Fitting a helical minibinder to a Rieske domain

Exposed aromatic rings, charged groups and bare loop backbone each ask something different of a binding partner, and a rigid helix must serve them all with side chains set at fixed intervals. That was the problem posed by this site on a Rieske domain-containing protein from a Pelagibacterales bacterium. All the structures and changes in binding described here came from computation, not from measurement.

Target sequence: MIKKKIGTINELDKNNQFSRWVNDHDILIYKHDNKIEAISNICPHFGGPIGYHEIKIVDNKPVFTCLWHNLQFCIKSGECTTHNNLKLRKYNVEVEDEAIFVYIN

Starting binder, 87 residues: DIADDLKELLKIFKEIVEAAKNGDKKETKKKKRRFIRVMHRIIYKLKRKYKELEDSGGSEEELEELAQLMKMIMYIHEQLMQILMQQ

Structure prediction before any mutation:
Amino acid sequence: MIKKKIGTINELDKNNQFSRWVNDHDILIYKHDNKIEAISNICPHFGGPIGYHEIKIVDNKPVFTCLWHNLQFCIKSGECTTHNNLKLRKYNVEVEDEAIFVYIN
Amino acid sequence: DIADDLKELLKIFKEIVEAAKNGDKKETKKKKRRFIRVMHRIIYKLKRKYKELEDSGGSEEELEELAQLMKMIMYIHEQLMQILMQQ
Repeated sequence: MIKKKIGTINELDKNNQFSRWVNDHDILIYKHDNKIEAISNICPHFGGPIGYHEIKIVDNKPVFTCLWHNLQFCIKSGECTTHNNLKLRKYNVEVEDEAIFVYIN
Repeated sequence: DIADDLKELLKIFKEIVEAAKNGDKKETKKKKRRFIRVMHRIIYKLKRKYKELEDSGGSEEELEELAQLMKMIMYIHEQLMQILMQQ
């Protein structure tokens, strides 16, 4: 596991989410329920961006919606709600002072 | 600028097709990742421009031009994926 700085708390305070490319990963950082989490920004279907749209609430469940084919992914588990076997990778996040770090292989 | 990014996207498209024809799976995977990176960069630039035009009262023709560019990016990527599926 490699620890990488990906952004700052200030970046989240403006929009509740941002994405950044780190090595071979495009990672979406987001804040929900006072927790900072990280998920892949690359849809496993065809590679469309996951964080293009803001988080949407569908049946009381917060989801990301892929721009390209509107596949929806649970923000907590990364599982696709409409297609079996599709899942977004979740990344471990650490906050130190004002900086946000992610752990990648 | 978006025009330069589009040139880079098409260059990478050609590089991926060539790597796949040569059976170079490692290079194909590496170049496909780069393709997605450039593609996302264009998509987010288009999103920002679209919002700026909406907020400034841009014409419907200008907004439609940005929407058509987005559709073209999606089409290019789907064409690439179809080519790679035939490999």

The binder presented its second and third helices to a surface made mostly of loops. Helix 2 ran across target Trp21, Asp26, Pro49 and Tyr52, helix 3 faced target Phe46 and His69, and both reached target Trp68. Each step made substitutions in the binder and was compared with the working design, the best sequence up to that point.

1. With p.Met39Val + p.Ile43Tyr, the binder came out behind in the prediction. Val39 still touched target Trp68, as methionine had. Ile43, however, had nestled among target Pro49, Tyr52 and Trp68, whereas the tyrosine reached only Leu67. Neighbouring binder Tyr44 and Lys47 also lost their hydrogen bonds to the backbone of target Tyr52, suggesting that the larger ring disturbed the seating of helix 2.

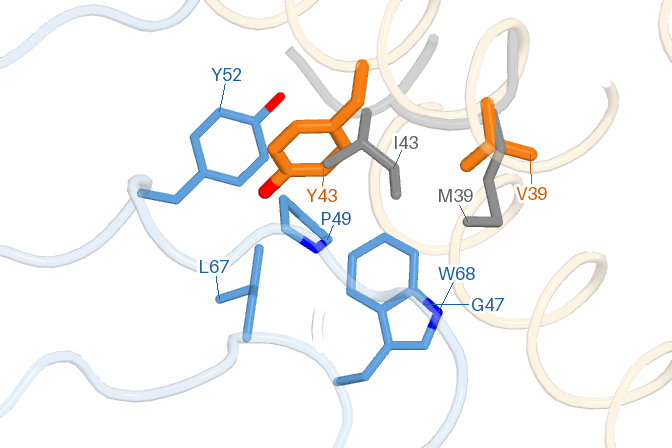
Binder p.Met39Val and p.Ile43Tyr near target Pro49, Tyr52, Leu67 and Trp68, with old side chains in gray, new ones in orange and target residues in blue. The close-ups each come from a single predicted structure, whose polar contacts are dashed; the description keeps to bonds found in a majority of the models.

2. The pair p.Leu69Gln + p.His77Val gave a far better predicted binder, which became the working design. On helix 3, His77 had lain against target Phe46 and hydrogen-bonded to its backbone; valine gave up that bond and settled against target Trp68. A compact hydrophobic group plausibly suited the space beside the indole ring better. Binder position 69 made no lasting contact before or after, though an indirect contribution could not be excluded.

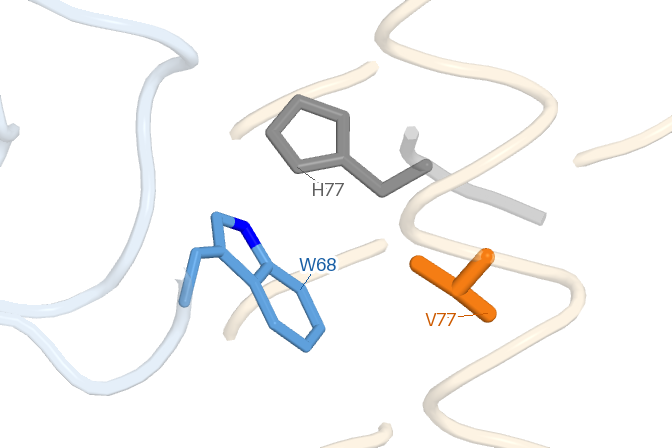
Binder p.His77Val beside target Trp68, with the old binder superimposed on the new pose.

3. Introducing p.Lys26Arg + p.Lys51Arg was predicted to be tolerated, with no real change, and the working design stood. Both helix 2 substitutions preserved a positive charge, and neither position engaged the target consistently with either side chain.

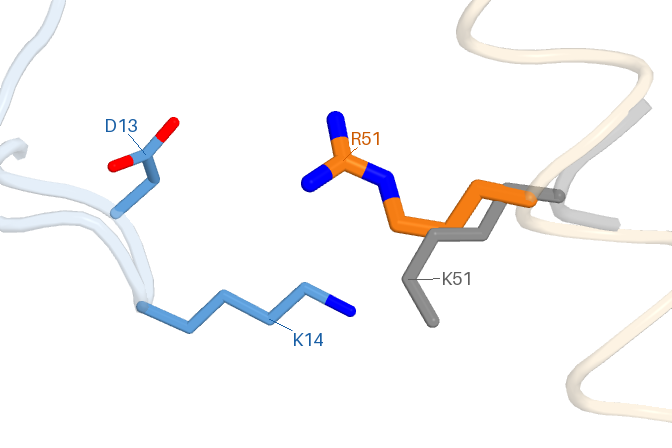
Binder p.Lys51Arg with target Asp13 and Lys14.

4. The binder carrying p.Tyr44Trp + p.Met81Phe was far less likely to bind, by the model. Tyr44 had hydrogen-bonded to target Asn41 and rested on Pro49 and Tyr52, but tryptophan kept none of these contacts, perhaps because it was too bulky for the spot. On helix 3, Phe81 met target Phe46 just as methionine had, gaining no new partner.

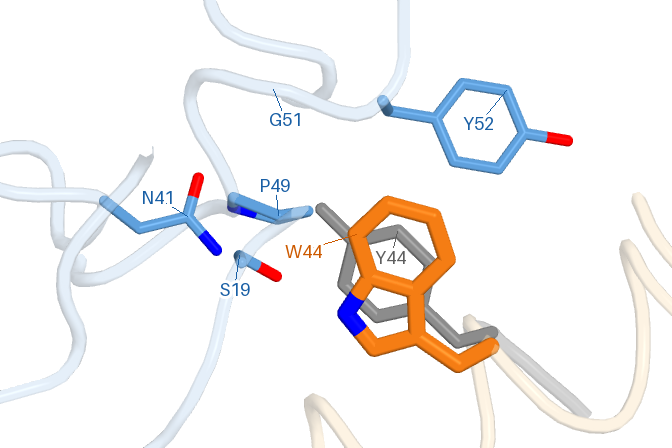
Binder p.Tyr44Trp with target Asn41, Pro49 and Tyr52.

5. The combination p.Lys51Arg + p.Met81His was predicted to be advantageous and was carried forward. His81 preserved the contact with target Phe46 and added both packing and a hydrogen bond to target His69, as a small ring with polar nitrogens can. Arg51 only grazed target Asp13 and Lys14. Since that arginine had made little difference in step 3, the histidine was the likelier source of the gain.

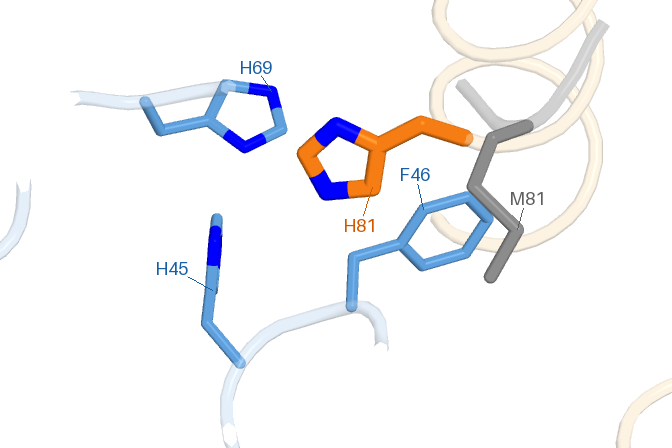
Binder p.Met81His with target His45, Phe46 and His69, the old binder overlaid on the new pose.

6. A much poorer predicted binder resulted from p.Tyr44Phe + p.Glu78Thr. Phenylalanine still lay against target Pro49 and Tyr52, but lacked the hydrogen bonds that Tyr44 had made to Asn41 and the Tyr52 backbone. On helix 3, Glu78 had hydrogen-bonded to target His69, while the shorter threonine merely brushed Trp68. Polar links vanished from both helices at once, so the cost could not be assigned to one.

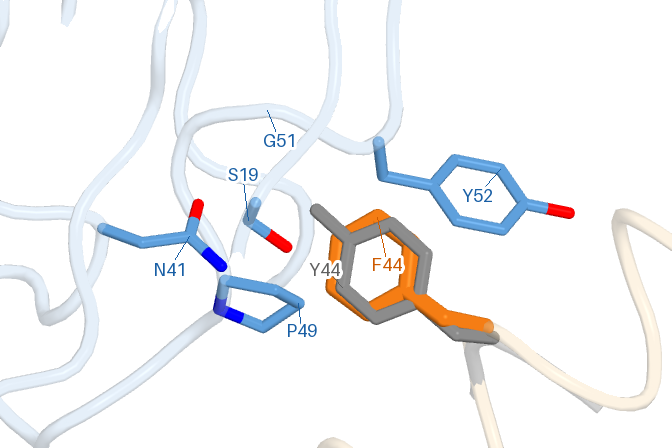
Binder p.Tyr44Phe with target Asn41, Pro49, Gly51 and Tyr52.

7. Together, p.Met39Lys + p.Lys47His were predicted to be severely damaging. The binder adopted a different pose, in which Lys39 had lost methionine's contact with target Trp68. Lys47 had lain along target Tyr52 and bonded to its backbone; His47 instead met Pro49 and the backbone of Gly47. Either a charge at a hydrophobic contact or the loss of lysine's reach could have prompted the shift.

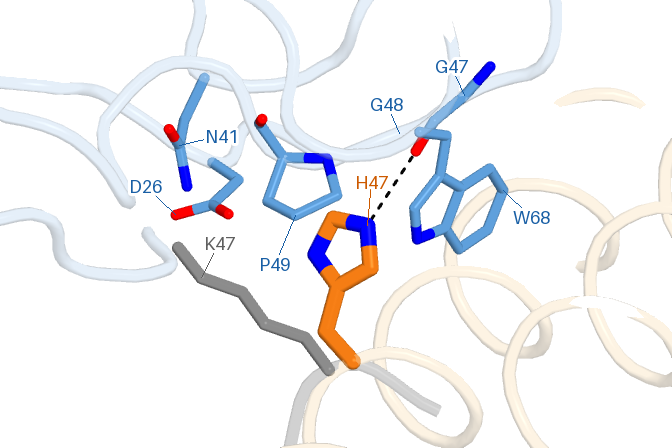
Binder p.Lys47His with target Gly47, Pro49 and Trp68, the old binder overlaid on the new pose.

8. With p.Tyr44Phe + p.Leu80Gln, the design came out far behind in the prediction. Phe44 again kept the ring packing without the hydrogen bonds. Leu80, on helix 3, had covered part of target Phe46, and the polar glutamine did not hold that contact, probably leaving the aromatic ring less well buried.

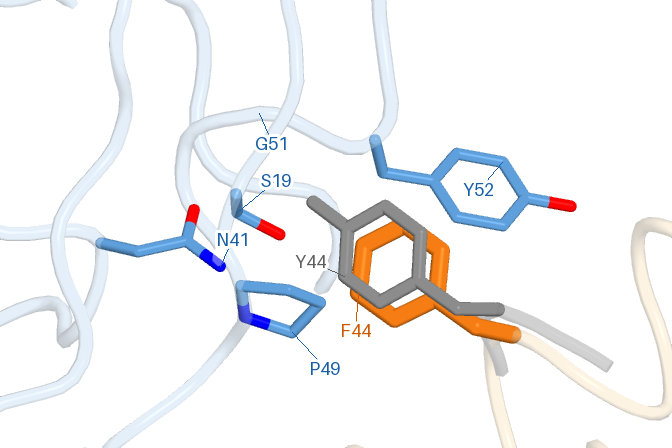
Binder p.Tyr44Phe with target Ser19, Asn41, Pro49 and Tyr52.

9. The substitutions p.Glu78Arg + p.Leu80Tyr made the design much less likely to bind, by the model. Arg78 retained a hydrogen bond to target His69 and added packing and a backbone bond at Trp68, but Tyr80 lost leucine's hold on target Phe46. The extra contacts evidently did not compensate for that loss, for the charge reversal at binder position 78, or for both.

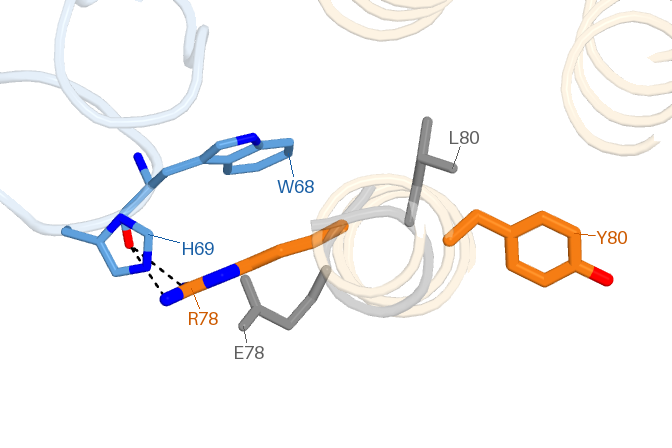
Binder p.Glu78Arg and p.Leu80Tyr with target Trp68 and His69, the old binder overlaid on the new pose.

10. The variant p.Met39Ser + p.Tyr44Gln was a poorer predicted binder. Serine, small and polar, made no lasting contact where Met39 had met target Trp68. Gln44 exchanged the tyrosine's contacts with target Asn41, Pro49 and Tyr52 for a hydrogen bond to Ser19. This step alone could not show which change was costly.

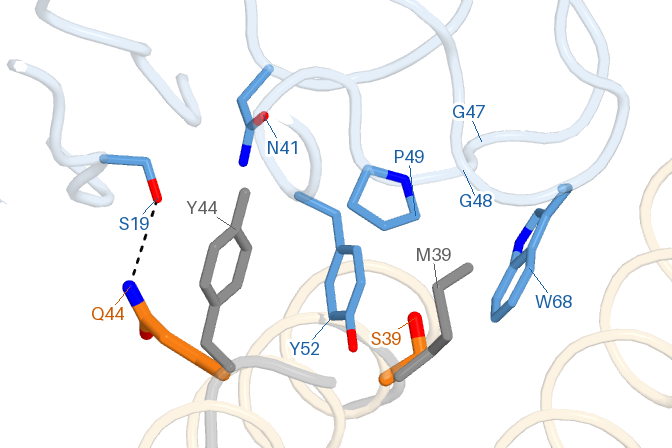
Binder p.Met39Ser and p.Tyr44Gln with target Ser19, Asn41, Pro49, Tyr52 and Trp68.

11. The pairing p.Tyr44Asp + p.Glu78Gln was predicted to be highly damaging. The short, charged Asp44 scarcely reached target Ser19 and replaced none of the tyrosine's contacts. Gln78, although nearly the shape of glutamate, left target His69 for Trp68 and its backbone, hinting that the carboxylate itself mattered for the link to the histidine.

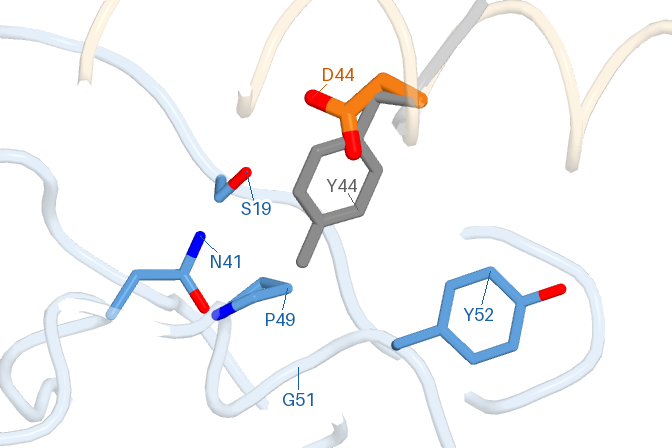
Binder p.Tyr44Asp with target Ser19, Asn41, Pro49 and Tyr52.

12. With p.Tyr44Gln + p.Met74Lys, the binder came out ahead in the prediction and became the working design. Gln44 made only glancing contact with target Ser19, while adjacent binder Ile43 regained target Pro49. Lys74 lay against target Trp68 as methionine had, presumably using its hydrocarbon stem. These contacts did not readily explain the gain. They did show that Tyr44 and its hydrogen bonds were dispensable here, which cast suspicion on Ser39 in step 10.

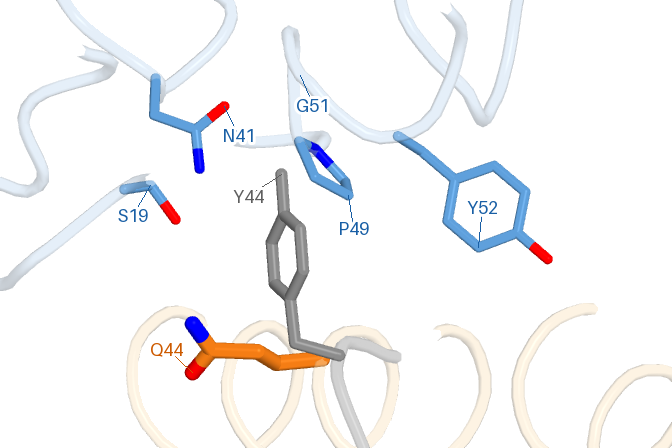
Binder p.Tyr44Gln with target Ser19, Asn41, Pro49 and Tyr52.

13. Adding p.Glu27Lys + p.Met39Ser produced a far poorer predicted binder. Binder position 27, early in helix 2, had no stable target contact with either charge. Ser39 again let go of target Trp68, and binder Arg37 and His40 lost contacts with target Asn23 and Trp21, respectively. Removing the methionine was the more direct explanation, although the charge reversal may have contributed.

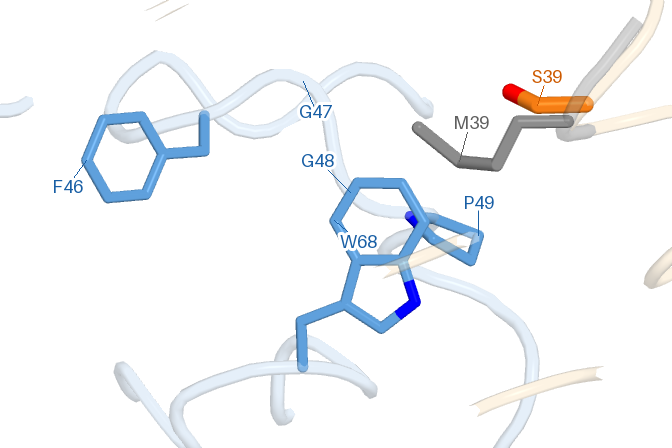
Binder p.Met39Ser with target Phe46, Pro49 and Trp68.

14. By the model, p.Met39Ser + p.Glu78Asn left the design far less likely to bind. Ser39 once more failed to reach target Trp68, and Asn78 only skimmed Trp68 and His69, where glutamate had made a hydrogen bond to the latter. Both replacements appeared too short to do the work of the original side chains.

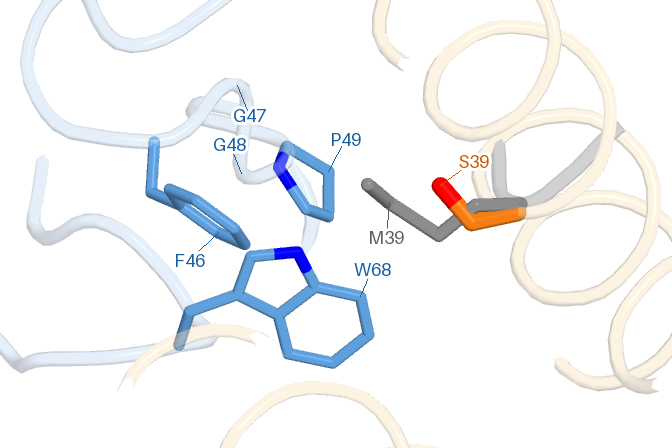
Binder p.Met39Ser with target Phe46, Gly47, Pro49 and Trp68.

15. The changes p.His40Lys + p.Ile73Val were predicted to be very damaging, and the model could not place this binder with confidence. In the working design, His40 sat among target Trp21, Asn41, Ile42 and Pro49 and hydrogen-bonded to Asp26 and the Gly47 backbone. A flexible lysine was unlikely to reproduce that ring's geometry. Shortening Ile73, on helix 3, may also have loosened the packing on target Trp68, but no new contacts could be trusted.

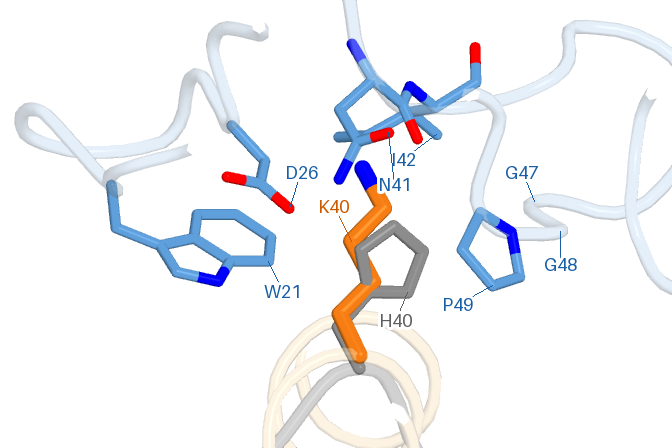
Binder p.His40Lys with target Trp21, Asp26, Ile42 and Pro49, the variant overlaid on the earlier design's pose.

16. The pair p.Ile12Val + p.Arg33Lys came out level in the prediction and was not kept. Position 12, on helix 1, stayed clear of the target. Arg33 had no persistent contact in the working design, and Lys33 just grazed target Asp24, so these conservative changes had little to disturb.

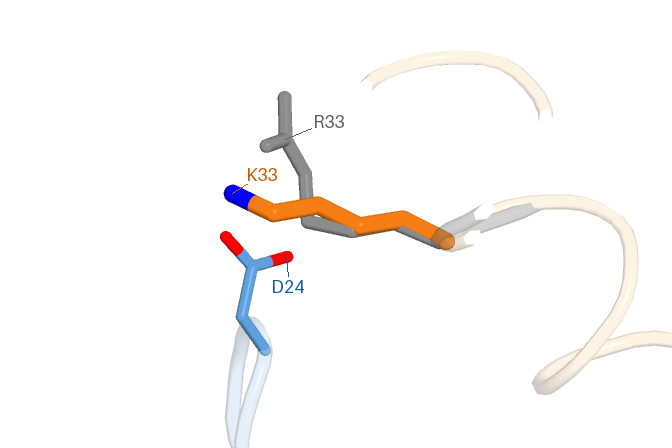
Binder p.Arg33Lys with target Asp24.

17. The substitutions p.Lys47Arg + p.Lys74Glu were predicted to be tolerated without gain, leaving the working design unchanged. Arg47 preserved lysine's salt bridge to target Asp13, along with the packing and backbone bond at Tyr52, though not the bond to Gly51. Glu74 leaned on target Trp68 as lysine had, suggesting that the stem mattered more there than the charge.

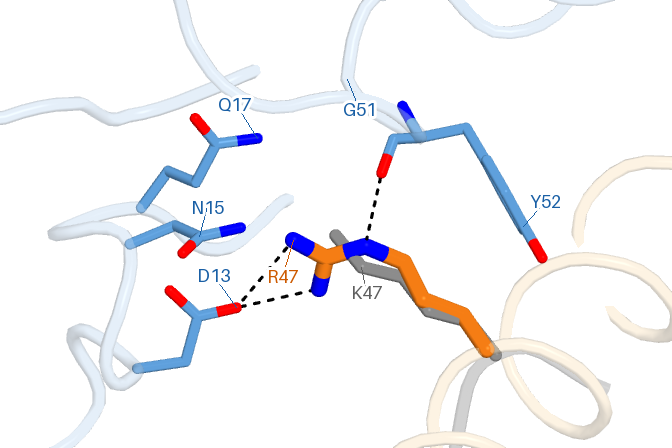
Binder p.Lys47Arg with target Asp13, Gly51 and Tyr52.

18. With p.Lys74Tyr + p.His81Phe, the design fell far behind in the prediction. Tyr74 kept the contact with target Trp68, added Leu67 and Tyr52, and hydrogen-bonded to the latter. Phe81 stayed on target Phe46 but lost histidine's contact with His69. Phenylalanine had also appeared here in the setback of step 4, making it a suspect, though the bulky tyrosine could have displaced the binder.

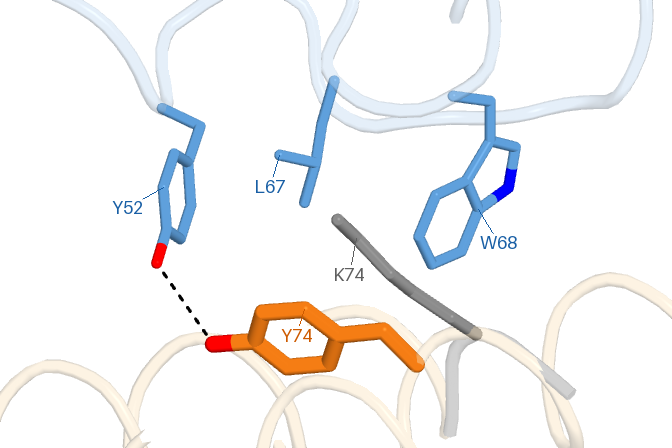
Binder p.Lys74Tyr with target Tyr52, Leu67 and Trp68.

The best design overall was that of step 12, carrying p.Tyr44Gln + p.Lys51Arg + p.Leu69Gln + p.Met74Lys + p.His77Val + p.Met81His. It was a far better predicted binder than the starting sequence, and its interface was modelled with confidence.

Final binder: DIADDLKELLKIFKEIVEAAKNGDKKETKKKKRRFIRVMHRIIQKLKRKYRELEDSGGSEEELEELAQQMKMIKYIVEQLHQILMQQ

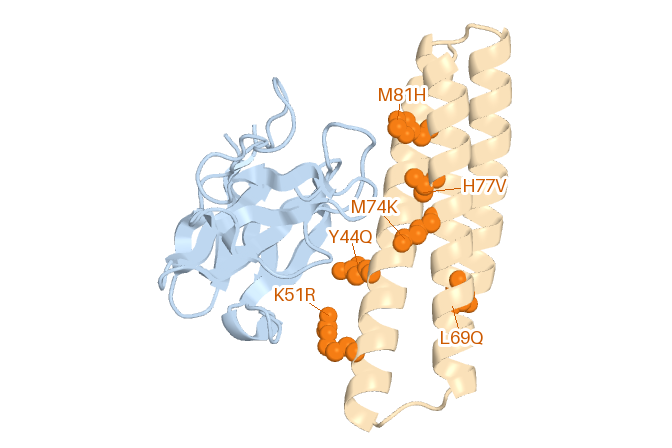
The final complex, with the target in pale blue, the binder in pale orange and the side chains that differ from the start as orange spheres.

Because substitutions always came in pairs, the preferences of single positions remained inferences. Above all, the predictions favored aliphatic packing around two target aromatics: binder Met39, Ile43, Ile73 and Val77 around Trp68, and binder Val77, Leu80 and Leu84 against Phe46. Beside target His69 they favored binder Glu78 and His81. On helix 2 they favored keeping His40, whose ring combined packing with hydrogen bonds to target Asp26 and Gly47, and a long basic side chain at position 47 to span target Tyr52 and Asp13. Binder Arg51 and Glu54 completed that edge with salt bridges to target Asp13 and Lys14.

There was some latitude at binder position 74, which accepted lysine or glutamate, and at position 44, where glutamine could replace tyrosine. The predictions argued against shortening or charging binder Met39, replacing His40, Glu78 or Leu80, and placing phenylalanine at 81. Every variant that introduced a phenylalanine, tyrosine or tryptophan was a poorer predicted binder, even when it gained contacts. What the models favored against this aromatic site was modestly sized hydrophobic side chains, bordered by well-placed polar ones.